# Substitutions in a nanobody directed at a nuclear transport factor 2 family protein

Target, a nuclear transport factor 2 family protein from Streptacidiphilus: MNTNTTEISRNVVEAYIEALSSGRIDDAKAMFAEDATWTLGGDLPMSGTWHGRKGIFEDFLGLAFGRLDATTVALNTTNLVAVGDTVVVEWTSDATARDGGHYHQQCAGFFIVRDGLIAAVREYFDTDHARRVLFAA

Starting nanobody (VHH) binder: EVQLVESGGGLVQAGGSLRLFCAASGFTLSKSNIAWLRQAPGKRREWVALIESSGSTNYADSVKDRFTISRDNAKNTVSLQMNSLKPEDTAIYFCARRALYYFNLWGQGTQVTVSS

Predicted starting complex, target first:
């Protein structure tokens, strides 16, 4: 195992999480490669692959958070494991949906680090819960 | 410790003015997006004004042209100048740090009461 590669990958993802949680949004976006991807598994309207910093942070995240009351959102990192170029992060997302329902999500993401930047994220969570609370109609 | 503390609230007659202050400790406001929100009795918290790290400002339609948000980087404070106050502006006013599409740090709030 190349401990230097693992440590670099861990530091990149930890710096992203720290910048995001500190409200330094431009710093958080800059931790992603310009052509990075974020893939949400499952069969939700927002599932699939989102390309580039704008696709990820404006289109994907805008769609995801647009169904929540932003004043109630809490995100908490619960675990982080790094091996080589891959960092696996677990977190929770709690919020009130705009229609008043309770949203409580447990998420896992595989962050792939290349050249000191996040090149790809593959995210998984409970799509049944998300569909019932956020996309019911 | 990272915190936001509001001050400057109080009782004012309709048509009057107040200036609210939001002081940050444990982090630098100049790299953050800071908003003022308010919550009137029996209502949901609503957004009022935003100042971005770039210095760009945005306002809710209900306060546009009456309220001005500004930042003093030397004092690490954000302020909200509220002019031409109306009874419907009565609320607890909160400052909050915006992270993407949500708020991850809140002050305890300061009461503003506008009498008719």
């Amino acid at each position: 195992m190349n401990t230097n590669t693992t440590e670099i990958s861990r530091n990149v993802v930890e710096a992203y999480i720290e910048a995001l949680s500190s409200g330094r949004i431009d710093d958080a976006k800059a931790m992603f490669a310009e052509d990075a991807t974020w893939t949400l598994g499952g069969d939700l309207p927002m599932s699939g692959t989102w390309h580039g910093r704008k696709g990820i942070f404006e289109d994907f995240l805008g769609l995801a958070f647009g169904r929540l009351d932003a004043t109630t959102v809490a995100l908490n990192t619960t675990n982080l494991v790094a091996v080589g170029d891959t960092v696996v992060v677990e977190w929770t997302s709690d919020a009130t949906a705009r229609d008043g329902g309770h949203y409580h999500q447990q998420c896992a993401g595989f962050f792939i680090v290349r050249d000191g930047l996040i090149a790809a994220v593959r995210e998984y969570f409970d799509t049944d819960h998300a569909r019932r609370v956020l996309f019911a109609a | 410790e990272v915190q936001l503390v509001e001050s400057g609230g109080g009782l004012v007659q309709a048509g009057g003015s107040l200036r609210l202050f939001c002081a940050a400790s444990g982090f630098t406001l100049s790299k953050s997006n800071i908003a003022w929100l308010r919550q009137a009795p029996g209502k949901r918290r609503e957004w009022v004004a935003l100042i971005e790290s770039s210095g760009s400002t945005n306002y809710a339609d209900s306060v546009k042209d009456r309220f001005t948000i500004s930042r003093d980087n030397a004092k690490n404070t954000v302020s909200l100048q509220m002019n031409s106050l109306k009874p419907e502006d009565t609320a607890i006013y909160f400052c909050a740090r915006r992270a993407l599409y949500y708020f991850n740090l809140w002050g305890q709030g300061t009461q503003v009461t506008v009498s008719s």

The site comprised target residues around the G23–R24 loop and its flanking helices, a hydrophobic helical surface bearing F57, L61 and F65, and the stretch from D69 to L75. The starting binder engaged it mainly through CDR3, its third hypervariable loop. Residues are numbered sequentially along each chain rather than by an antibody scheme. All structures and binding outcomes were computed, and none was measured.

## 1. Y to N at position 101

Binder Y101, in CDR3, hydrogen bonded to the backbone of target F57 and E58 and lay against L61, G62 and F65. Compared with the starting design, asparagine here produced much looser predicted binding. The mutant could not be placed reliably on the target and was dropped. Asparagine was probably too short and polar to replace the ring on this hydrophobic surface.

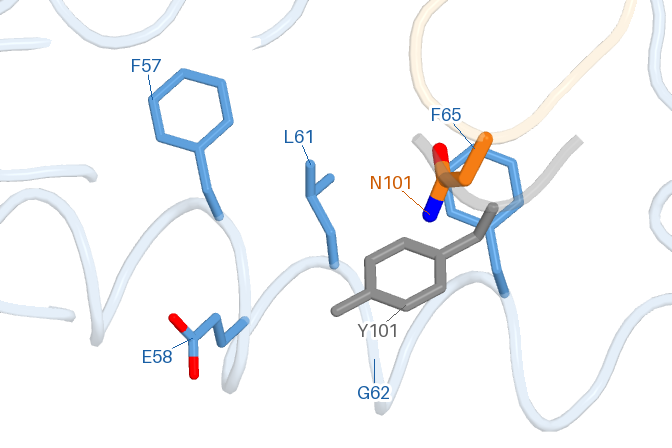
Y (gray) to N (orange) at binder position 101, with target F57, E58, L61, G62 and F65 in blue. Each close-up shows one of several predicted models, with close polar atoms joined by dashes; the description keeps to bonds found in a majority of the models.

## 2. F to H at position 103

Binder F103, also in CDR3, rested on target A70 and T71. Introducing histidine greatly decreased predicted affinity, and phenylalanine was retained. No dependable bound arrangement emerged, perhaps because a smaller, more polar ring was a poor partner for the methyl groups of these target residues.

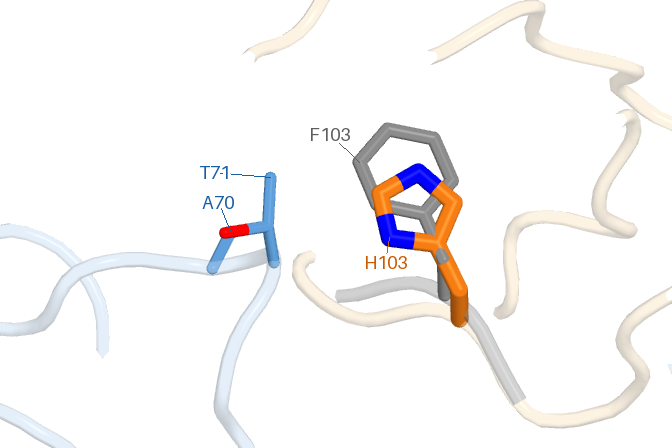
F to H at binder position 103, beside target A70 and T71.

## 3. Y to V at position 101

This mutant put valine in place of the binder tyrosine that contacted target F57, E58, L61, G62 and F65. Predicted binding suffered severely, leaving the starting design as the current lead. The binder's placement was again uncertain. Together with mutant 1, this suggested that neither a small polar nor a small hydrophobic side chain could supply tyrosine's reach.

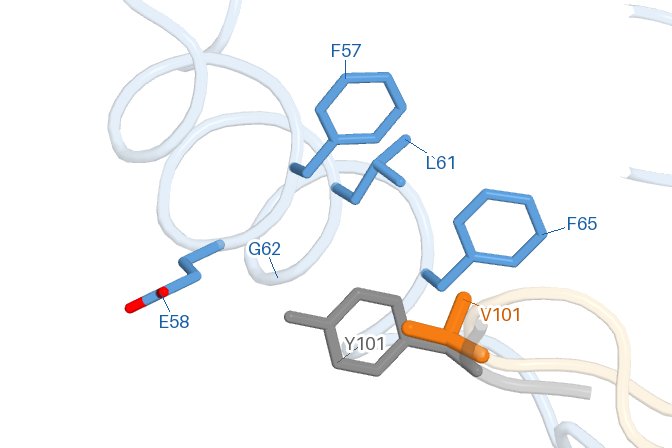
Y to V at binder position 101, with target F57, E58, L61, G62 and F65.

## 4. N to Y at position 33

Binder N33, in CDR1, only grazed target G23. Tyrosine at this position produced tighter predicted binding than the current lead and was carried forward.

The new side chain lay against target I25 and D26 and hydrogen bonded to D26. Binder S53 also gained a hydrogen bond to target D26, while binder L100 lost contact with target I25. The benefit likely came from extending the interface onto this helix with both a ring and polar partners for the aspartate.

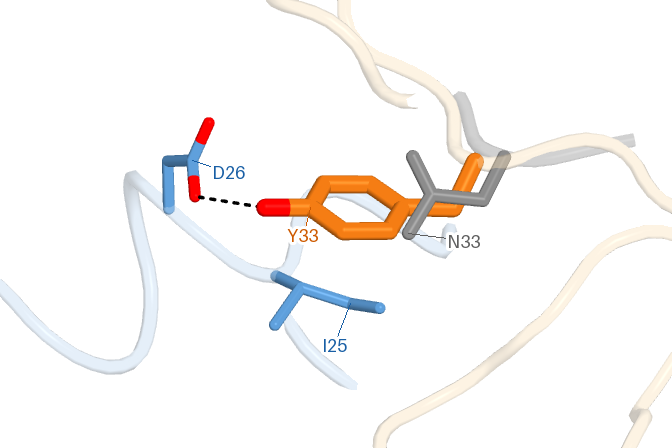
N to Y at binder position 33, near target I25 and D26.

## 5. Y to N at position 102

Binder Y102, in CDR3, covered target F65, V73 and L75. Introducing asparagine decreased predicted affinity, so the current lead stood.

N102 touched target V73 and hydrogen bonded to its backbone, but did not reach F65 or L75. Binder Y101 picked up target L75 while losing its bond to F57 and contact with G62, and binder R97 lost its bond to target S21. In this setting, the new contacts apparently did not repay the lost packing and hydrogen bonds.

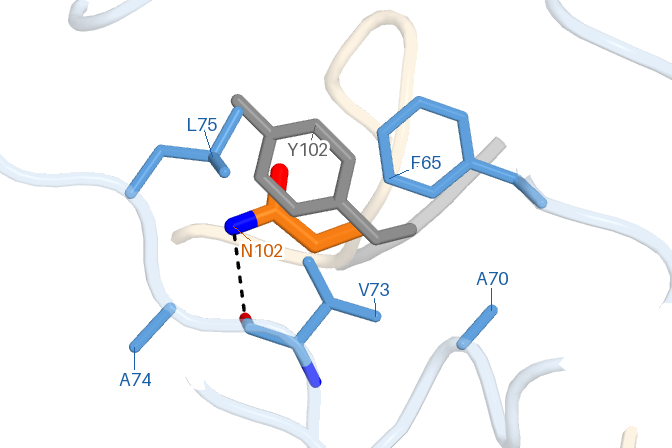
Y to N at binder position 102, with target F65, V73 and L75.

## 6. S to N at position 32

Binder S32, in CDR1, made only marginal contact with target G23. With asparagine in its place, predicted binding improved, and the mutant became the current lead. N32 hydrogen bonded to the backbone of target S22 and G23. Its longer amide side chain probably bridged a gap that serine could not.

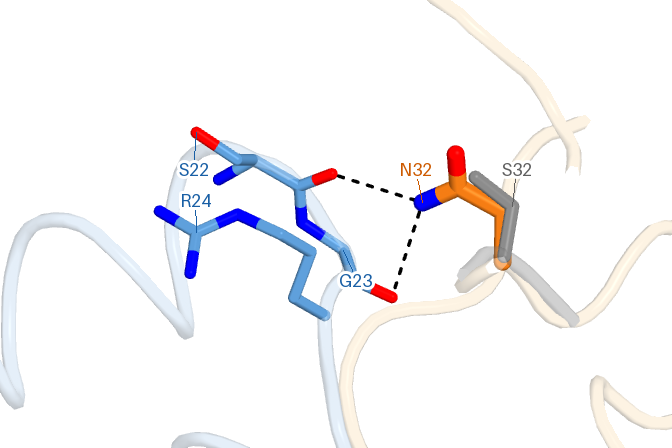
S to N at binder position 32, beside target S22, G23 and R24.

## 7. K to G at position 31 and N to S at position 32

In CDR1, binder K31 leaned on target R24 and formed a salt bridge with D27, while binder N32 bonded to the backbone of target S22 and G23. The two substitutions produced much looser predicted binding than the current lead and were discarded.

G31 merely brushed target G23 and R24, and S32 scarcely reached G23. Undoing mutant 6 probably explained part of the decline. The lost salt bridge and glycine's flexibility may have added to it, although G31 was not tested alone.

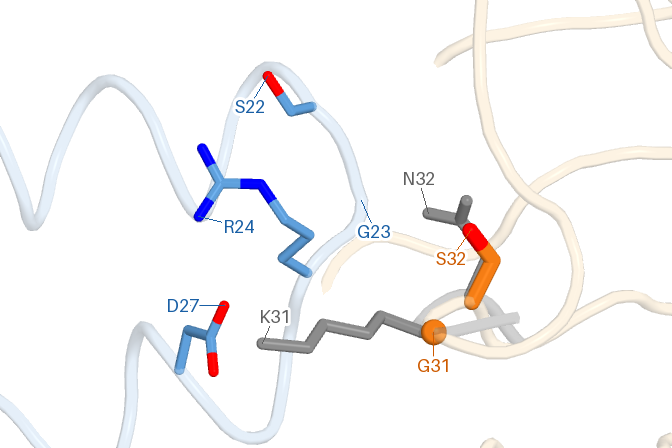
K to G at binder position 31 and N to S at 32, with target S22, G23, R24 and D27.

## 8. R to W at position 98 and Y to N at position 102

In CDR3, binder R98 touched target I25, and binder Y102 covered target F65, V73 and L75. Introducing tryptophan and asparagine together increased predicted affinity, and both were kept.

W98 spanned target I25, F65 and A70, while N102 contacted target V73 and bonded to its backbone. Binder L100 gained target I25 and K29. Binder Y101 formed a hydrogen bond to target Y16, giving up its bond to F57 and contacts with G62 and F65. Since N102 alone had been unfavorable in mutant 5, tryptophan plausibly compensated by covering the hydrophobic surface at F65. Its separate effect was not tested.

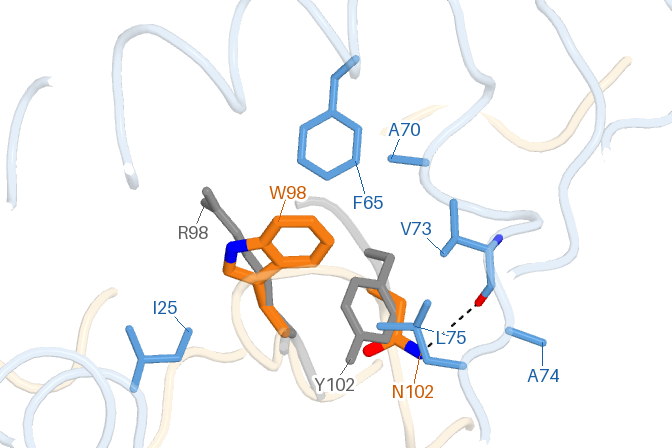
R to W at binder position 98 and Y to N at 102, with target I25, F65, A70, V73 and L75.

## 9. R to D at position 97

Binder R97, in CDR3, hydrogen bonded to the backbone of target S21 and S22 and lay along S22 and G23. With aspartate, predicted binding suffered heavily, and arginine stayed. No credible complex was obtained. Aspartate is short and cannot ordinarily donate side-chain hydrogen bonds, so it was probably a poor match for backbone carbonyls at the end of the target helix.

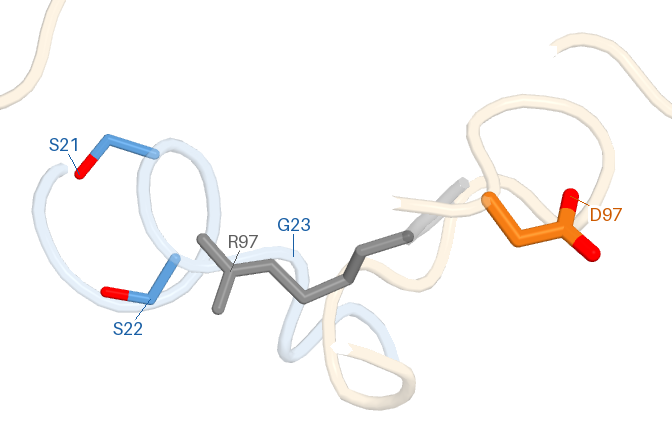
R to D at binder position 97, near target S21, S22 and G23.

## 10. S to G at position 53

Binder S53, in CDR2, hydrogen bonded to target D26. Glycine produced looser predicted binding than the current lead and was not adopted.

G53 made no persistent target contact. Target F65 passed from binder W98 to Y101, and binder L100 lost target K29. Removal of the hydroxyl that engaged D26 was the simplest explanation, though these CDR3 shifts may have contributed.

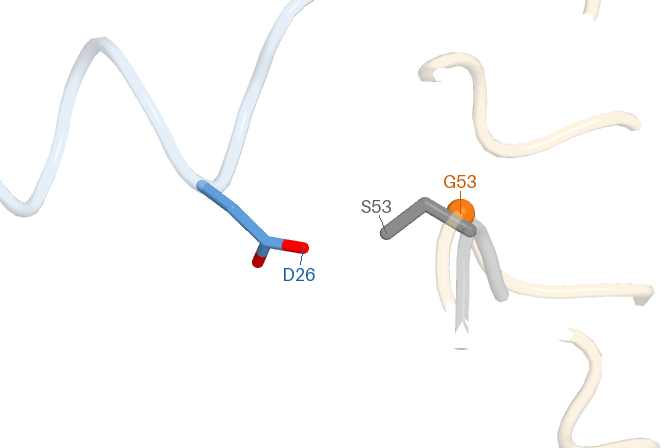
S to G at binder position 53, with target D26.

## 11. N to F at position 32 and S to T at position 53

Binder N32 bonded to the backbone of target S22 and G23, and binder S53 to target D26. Introducing phenylalanine and threonine sharply decreased predicted affinity, and neither was kept.

The bound geometry was unresolved. Phenylalanine could not reproduce the amide's hydrogen bonds, and threonine's extra methyl group might have displaced its hydroxyl, but the two effects could not be separated.

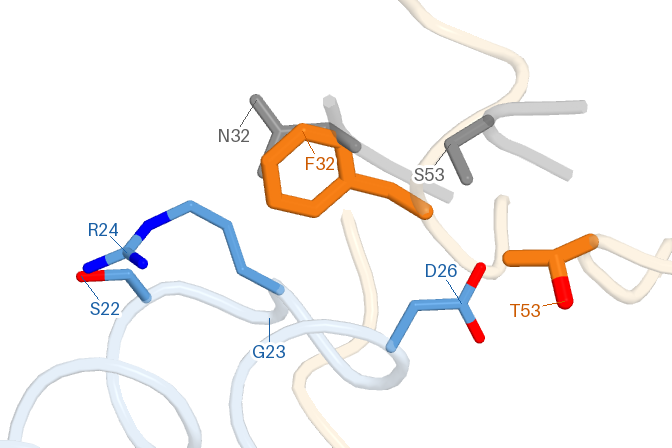
N to F at binder position 32 and S to T at 53, with target S22, G23, R24 and D26.

## 12. K to Y at position 31 and L to V at position 100

Binder K31 engaged target R24 and D27, while binder L100, in CDR3, nestled among target L20, I25, K29, F57 and L61. With both replaced, predicted binding suffered greatly, and the current lead was unchanged.

The model gave no trustworthy contacts. Tyrosine lacked the charge for a salt bridge, and valine may have underfilled the hydrophobic pocket. Either or both could have been responsible.

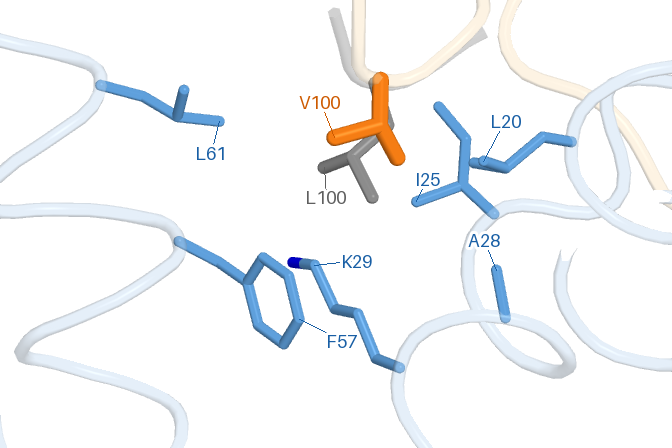
L to V at binder position 100, overlaid on the earlier design's pose, with target L20, I25, K29, F57 and L61.

## 13. R to Y at position 97 and N to I at position 102

Both original binder residues hydrogen bonded to the target backbone, R97 at S21 and S22 and N102 at V73. This pair of substitutions produced far looser predicted binding than the current lead and was set aside.

No convincing orientation was found. Both changes removed groups suited to bonding with exposed backbone, a plausible cause that could not be assigned to either alone.

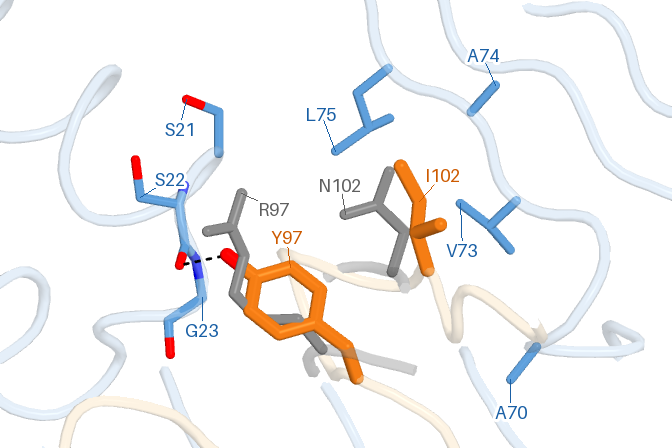
R to Y at binder position 97 and N to I at 102, with target S21, S22, G23 and V73.

## 14. Y to N at position 33 and N to H at position 104

Binder Y33 contacted target I25 and D26, and binder N104, in CDR3, hydrogen bonded to the backbone of target L20 and S21. Introducing both substitutions greatly decreased predicted affinity, so the current lead remained.

The complex was too uncertain to interpret. Reversing mutant 4 presumably forfeited its benefit, and histidine may have fitted the backbone less well than asparagine, but its share was unknown.

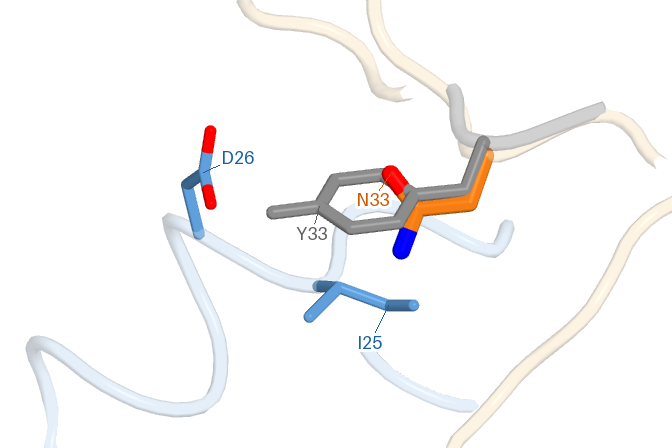
Y to N at binder position 33, overlaid on the earlier design's pose, with target I25 and D26.

## 15. N to F at position 102

Binder N102 sat against target V73 and bonded to its backbone. With phenylalanine, predicted binding suffered severely, and asparagine was retained.

F102 contacted target V73 and L75 without the hydrogen bond. Binder W98 lost target F65, binder L100 lost target K29, and binder Y101 exchanged its bond to target Y16 for bonds to the F57 and E58 backbone. Binder framework residue R44 gained a salt bridge with target D69. Although tyrosine had been preferred here alongside binder R98, a ring alongside W98 seemed to disturb the loop's fit. The mixed contact changes did not fully explain the size of the decline.

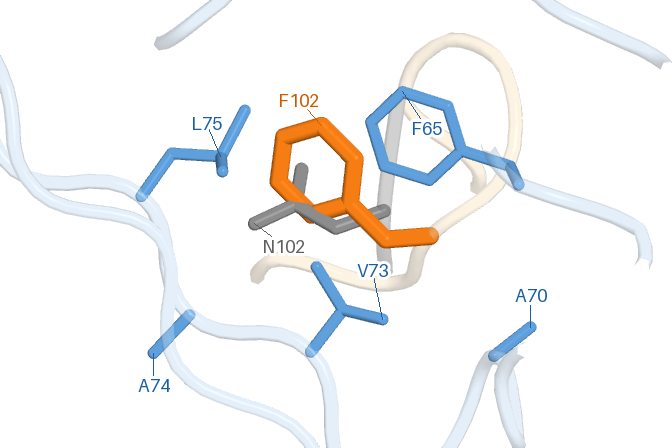
N to F at binder position 102, with target F65, A70, V73 and L75.

## Final design and target preferences

Mutant 8 was the best design, with much tighter predicted binding than the start. It carried S to N at position 32, N to Y at position 33, R to W at position 98 and Y to N at position 102.

Final sequence: EVQLVESGGGLVQAGGSLRLFCAASGFTLSKNYIAWLRQAPGKRREWVALIESSGSTNYADSVKDRFTISRDNAKNTVSLQMNSLKPEDTAIYFCARWALYNFNLWGQGTQVTVSS

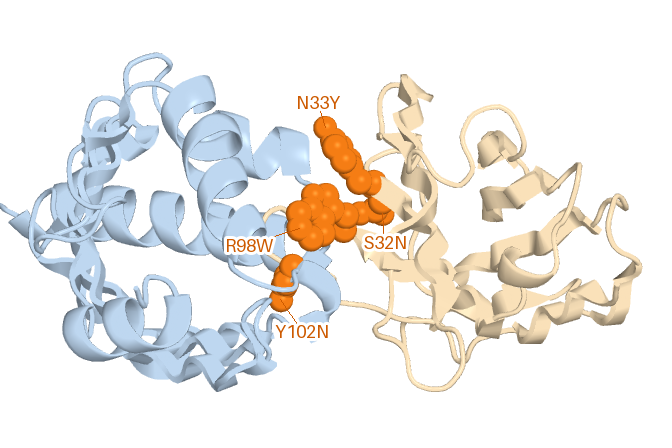
The final complex, with the target pale blue, the binder pale orange and side chains that differ from the start as orange spheres.

The predictions favored a hydrophobic CDR3 core, with binder W98, L100 and Y101 covering target L20, I25, F57, L61 and F65, and binder F103 resting on target T71. Around it, they favored side chains able to hydrogen bond to the target backbone: binder N32, R97 and, in the company of W98, N102. Target D26 was best served by the hydroxyl-bearing binder residues Y33 and S53. Support for binder L100, the positively charged K31 and the backbone-binding N104 was less direct, because each was changed only in a double mutant.

The predictions disfavored small side chains at binder position 101, histidine at 103, aspartate at 97 and glycine at 53. At position 102 the preference appeared to depend on position 98, with asparagine disfavored alongside arginine and phenylalanine disfavored alongside tryptophan.